User: A loop tyrosine with arginines on either side stands out in this target, a type II toxin-antitoxin system prevent-host-death family antitoxin from Streptomyces.

The target sequence is: MPNDALRDPSEHLRLHWGEVLADAAHRGVHREVTRNDRVVAVFVPPDWYATARRTHPAPQPQSWTSRAGREDLTRVLDAVEYEGAHATITRYGRPAAAVVPTAWYESATAASRSDDDSRS

The starting minibinder, 70 residues long, is: SSELKEFAYRIMELFERFGYEELDRLKEEMKEEEKGNPEEYQRKKREYEELSRRMEEIDRRFLEFMERLQ

Predicted starting complex, target first:
């Protein structure tokens, strides 16, 4: 269930930005973002992220407004992919989504699956 | 109430999609005008900025409305 993430190219996110943020904030949707068919980041629900970072160490996220994040989505994704940054996308001071590196996301979700398998 | 909120979000998402499509079209047209037509470039830039501000205002009012819906 936690790994039923959507997967969309970054251009799709720019075009459907409001839906992407609402999916994360209000519908619990995880979304992998691709560039050249390669996953470069994951958009995650802000409440999931708050919980996950308590149990899986993360740097202080960079804060982006919704407008700035859409306008400069390439910069957001570059920071996540190449610098390992985390980001929070906000609307009027309210978290709408977090954007995290794929390695961090896979590590956080893989630990849950490994624990289940080890115990059986 | 949860169904009403979800319907309202879906409607707003549709309007935002059309607005973002128009913003993207204006930005591409601005790139085409940038070197050869400075008056038209500035007109399209003002249109872009105005639409962007209107979308942000509508989004803000929508979120305030959703908070009142509980």

What does Y20H in the binder's first helix do?

Expert: Every structure and binding effect here is a computational prediction, with no experiment behind it. Y20H underperforms the starting design in silico. It replaces tyrosine with a smaller, more polar ring, but neither version has a reliable placement on the target, so contacts cannot explain the drop.

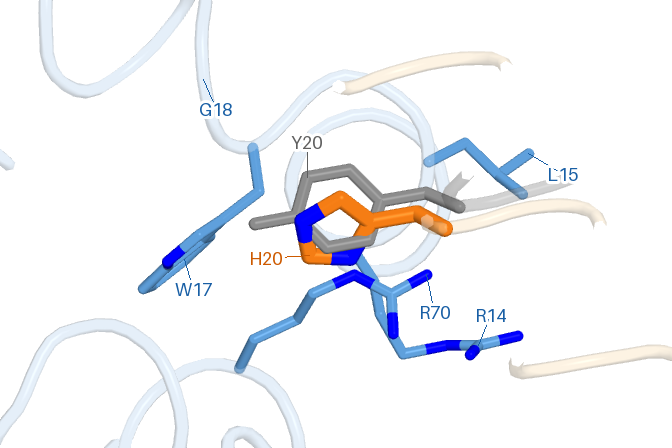
Binder mutation Y20H, with the old side chain in gray, the new one in orange, and target residues R14, L15, W17, G18 and R70 in blue. Dashes in these pictures mark polar contacts in a single prediction; the text goes by what most predictions agree on, which may be fewer bonds.

User: What about K27F, further along that helix?

Expert: Predicted binding is about the same. Trading a positive charge for an aromatic ring still leaves the binder without a settled position, and the starting design stays.

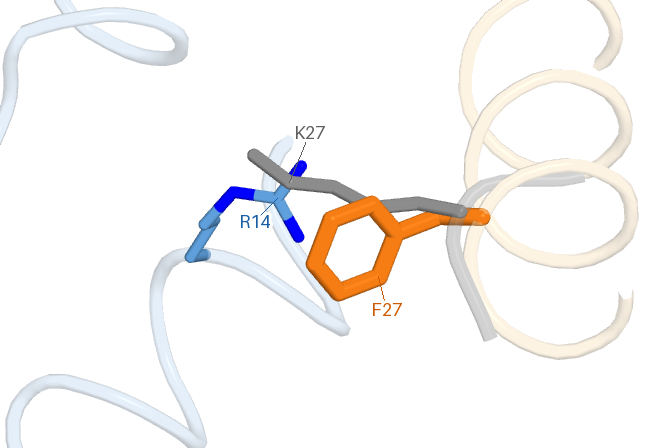
K27F and target R14, with the old binder overlaid on the new pose.

User: And L63A in the second helix?

Expert: This mutant outperforms the start in silico and becomes the best design so far. The binder now docks convincingly, with A63 against Y92, the target's loop tyrosine. A plausible reading is that alanine's methyl group leaves room for the ring where leucine would crowd it.

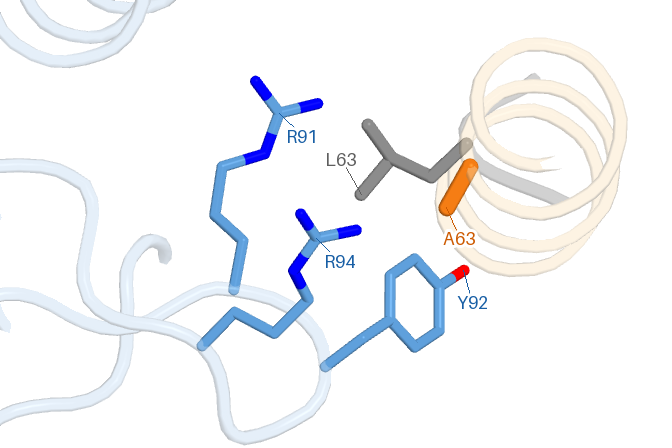
L63A with target residues R91, Y92 and R94.

User: What happens when M66L is added?

Expert: It makes no real difference in silico and is not kept. In the binder's second helix, M66 has no consistent partner, whereas leucine rests against target Y92. Binder E16 also gains a hydrogen bond to Y92 while binder Y9 loses its bond to target H26, so the changes may cancel.

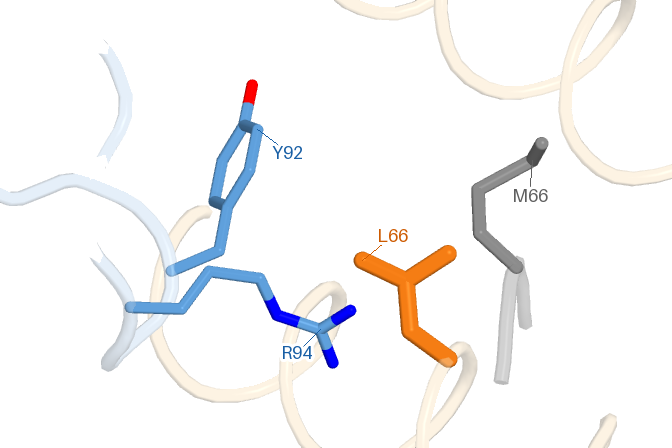
M66L beside target Y92 and R94.

User: How does E56R fare?

Expert: Predicted binding is far weaker than for the L63A design. From the second helix, binder E56 forms a salt bridge with target R67 and a backbone hydrogen bond with target Y92. Arginine would put a positive charge opposite R67, which probably explains why the mutant no longer docks reliably.

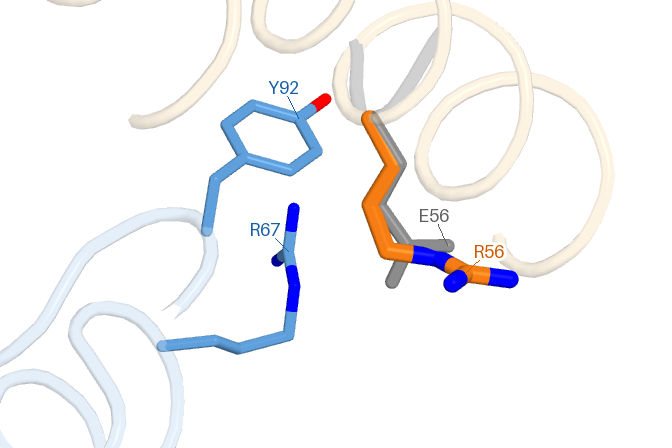
E56R overlaid on the earlier pose, with target R67 and Y92.

User: What does Y20V do?

Expert: It underperforms the best design so far in silico. Binder Y20 lies against W17 and R70 on the target's helices, and with valine the placement becomes uncertain. A short, branched side chain probably cannot cover the surface that the broad ring does.

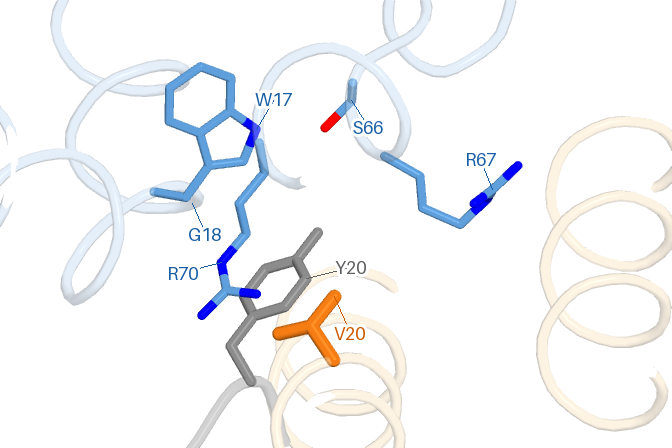
Y20V among target residues W17, G18, S66, R67 and R70.

User: And E56I?

Expert: The mutant underperforms by a wide margin in silico, and no dependable complex emerges. Isoleucine cannot replace glutamate's salt bridge to target R67. Since it brings no positive charge, repulsion alone seems unlikely to explain this position's sensitivity: the acid itself appears to matter.

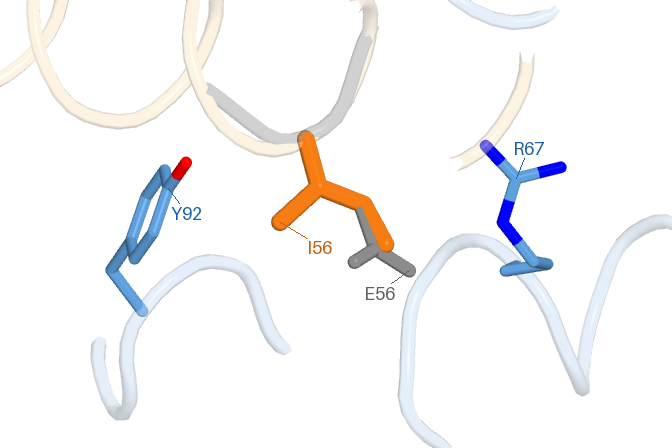
E56I superimposed on the earlier pose, with target R67 and Y92.

User: What about D24A in the first helix?

Expert: Predicted binding is weaker, so the L63A design remains the reference. Binder D24 forms salt bridges with target R14 and R70. Alanine suits a helix but cannot pair with arginine, and the loss of a clear docking position suggests that this aspartate helps anchor the binder.

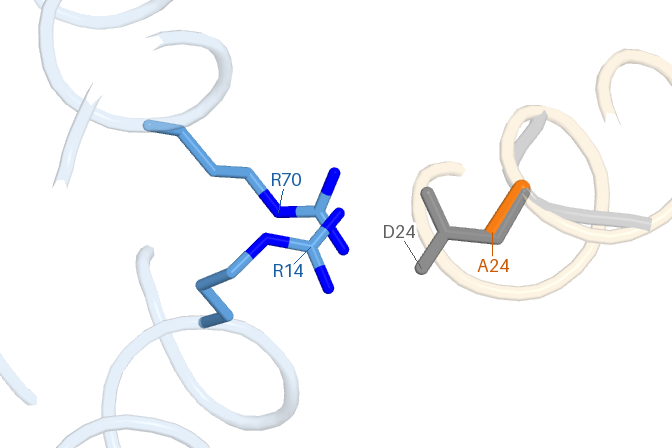
D24A placed on the earlier pose, with target R14 and R70.

User: How does E56K compare?

Expert: It underperforms the best design so far in silico. Lysine replaces the acid facing target R67 with a positive charge, and the binder's position is again unresolved. The drop is smaller than with arginine or isoleucine, for reasons the contacts do not reveal, but all three remove the negative charge.

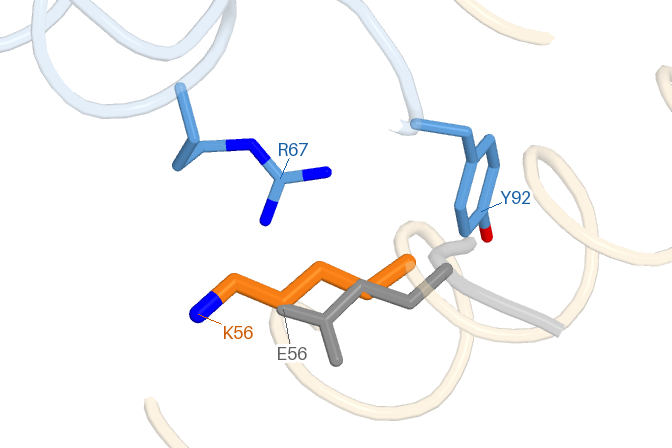
E56K with target R67 and Y92.

User: What is the effect of Y20Q?

Expert: Binding is predicted to be weaker. Glutamine can form hydrogen bonds but has no aromatic face to lay against target W17 and R70, and the mutant lacks a trustworthy placement. Together with histidine and valine, this suggests a need for a large, mostly nonpolar ring.

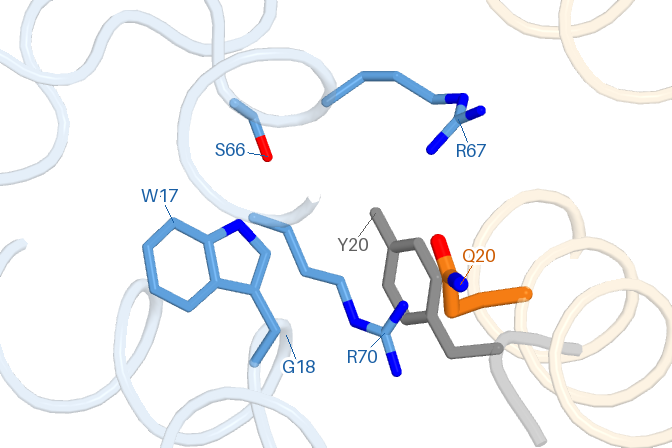
Y20Q with target W17, G18, S66, R67 and R70.

User: And R17D, also in the first helix?

Expert: It comes out level in silico and is not carried forward. Binder R17 only grazes target L15 and H16, while aspartate forms a salt bridge with target R91 as the binder shifts. Binder E6 switches its salt bridge from target R27 to R94, and binder Y9 leaves target H26 for Y92 and R94. The new contacts may simply offset those given up.

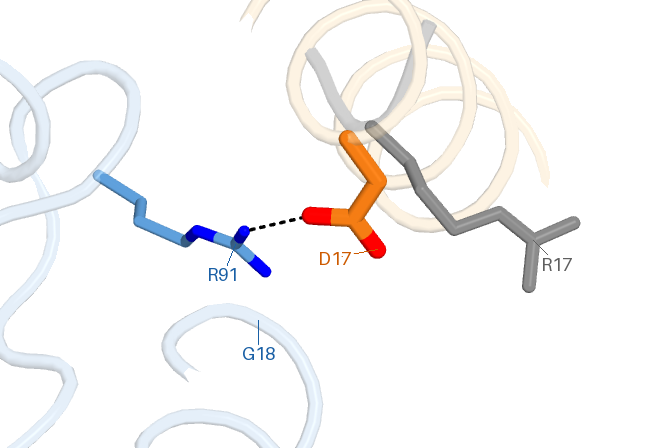
R17D with target G18 and R91, the old binder overlaid on the new pose.

User: What does D24P do?

Expert: Predicted binding is much weaker, with no credible docked arrangement. Like alanine, proline removes the charge that pairs with target R14 and R70. It also lacks the backbone hydrogen-bond donor that a helix relies on, so distortion of the first helix may account for the larger penalty.

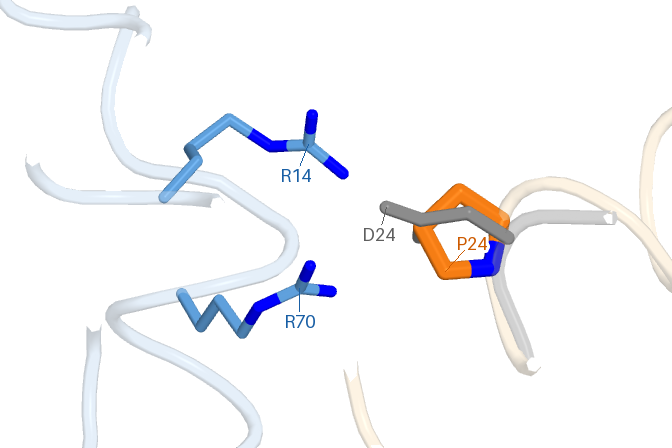
D24P overlaid on the earlier pose, with target R14 and R70.

User: What about E13G?

Expert: This mutant outperforms the L63A design in silico, making E13G/L63A the best design so far. In the first helix, binder E13 has a salt bridge to target R27 and touches target A22, but it also presses against the like-charged target E19. Glycine removes those contacts and only brushes target Y92.

The binder shifts: its Y9 and M12 settle against Y92, and its Y20 gains a hydrogen bond to target S66. Binder E6 and Y9 lose their contacts with target R27 and H26, respectively. The benefit probably comes from relieved repulsion and the new fit, rather than from any contact glycine makes.

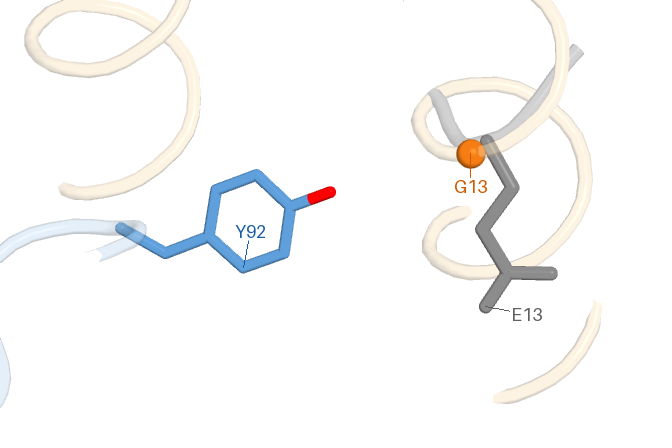
E13G and target Y92, with the old binder superimposed on the new pose.

User: How does E56D do on that design?

Expert: Predicted binding is stronger, and the mutation is kept. In this pose, binder E56 touches target T65 and R67, hydrogen bonding to the first and forming a salt bridge with the second. Aspartate gives up T65 but keeps both the packing and the charge pairing with R67. Unlike the other replacements here, it preserves the acid, and its shorter, less flexible side chain may suit the spacing better.

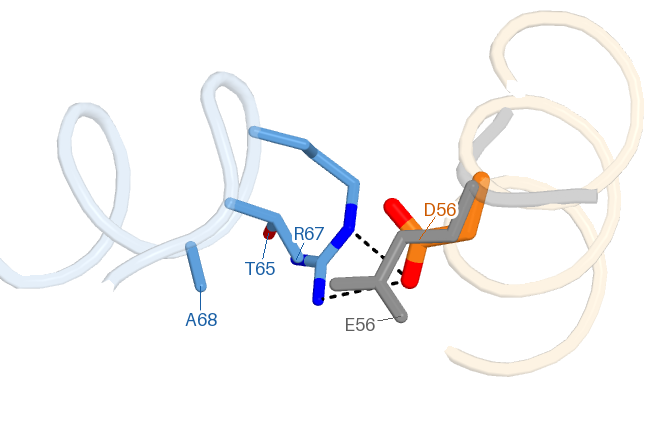
E56D with target T65, R67 and A68.

User: And Y20F?

Expert: Predicted binding is essentially unchanged, so tyrosine stays. Phenylalanine keeps the ring against target W17, R67 and R70 but loses the hydrogen bond to target S66. Binder E16 bonds to S66 instead, leaving target Y92. The ring therefore seems to matter more than the hydroxyl, though that rearrangement may hide a cost.

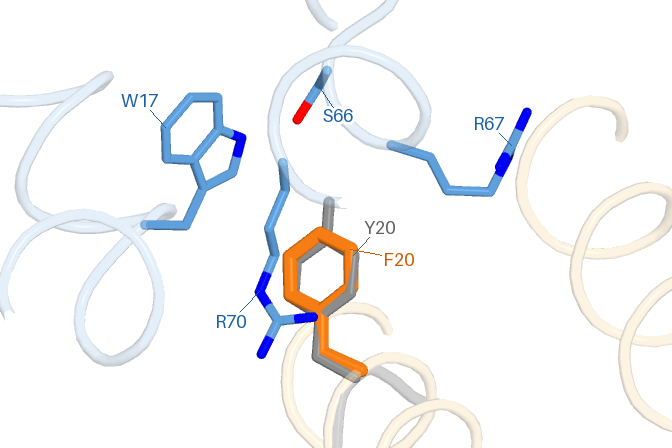
Y20F among target W17, S66, R67 and R70.

User: What does M66L do when added to E13G/E56D/L63A?

Expert: Here it outperforms the best design so far in silico and is kept. Methionine again makes no lasting contact, while leucine now lies against target R94, and binder M55 gains contact with target R67. The same mutation is neutral with L63A alone, where leucine meets target Y92. Its value seems to depend on the surrounding design, perhaps through the shift that accompanies E13G.

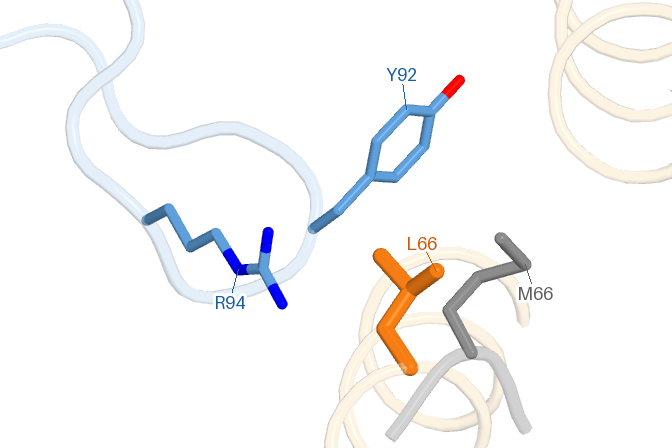
M66L with target residues Y92 and R94.

User: Which design is best overall, and what does this target want from a binder?

Expert: The best is E13G/E56D/L63A/M66L, with a confidently modelled interface and far stronger predicted binding than the start.

Its sequence is: SSELKEFAYRIMGLFERFGYEELDRLKEEMKEEEKGNPEEYQRKKREYEELSRRMDEIDRRFAEFLERLQ

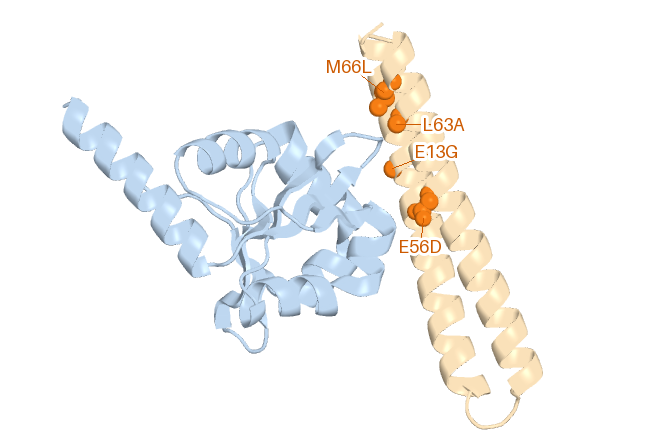
The whole final complex, with the target in pale blue, the binder in pale orange, and the side chains that differ from the start as orange spheres.

The predictions favor acids facing the target's arginines: binder D24 with R14 and R70, binder D56 with R67, and binder E16 with R91. At position 56, aspartate is preferred to glutamate. They also favor an aromatic ring at binder position 20, either tyrosine or phenylalanine, against target W17, R67 and R70.

Target Y92 is surrounded by binder Y9, M12, E16, D59, F62 and A63, with hydrogen bonds from E16 and, to its backbone, from D59. Of these positions only 63 is varied, and there the small alanine beats leucine. Nearby, glycine is favored over glutamate at binder position 13, and in the resulting pose leucine at 66 fits against target R94. Binder L23, S52 and M55 against target R67, and binder Y48 against target E71, complete the modelled interface, though their importance is untested.

The predictions argue against removing or reversing the charge at binder position 56, losing the acid at 24 (especially to proline), replacing the ring at 20 with a smaller or more polar side chain, and crowding target Y92 from position 63.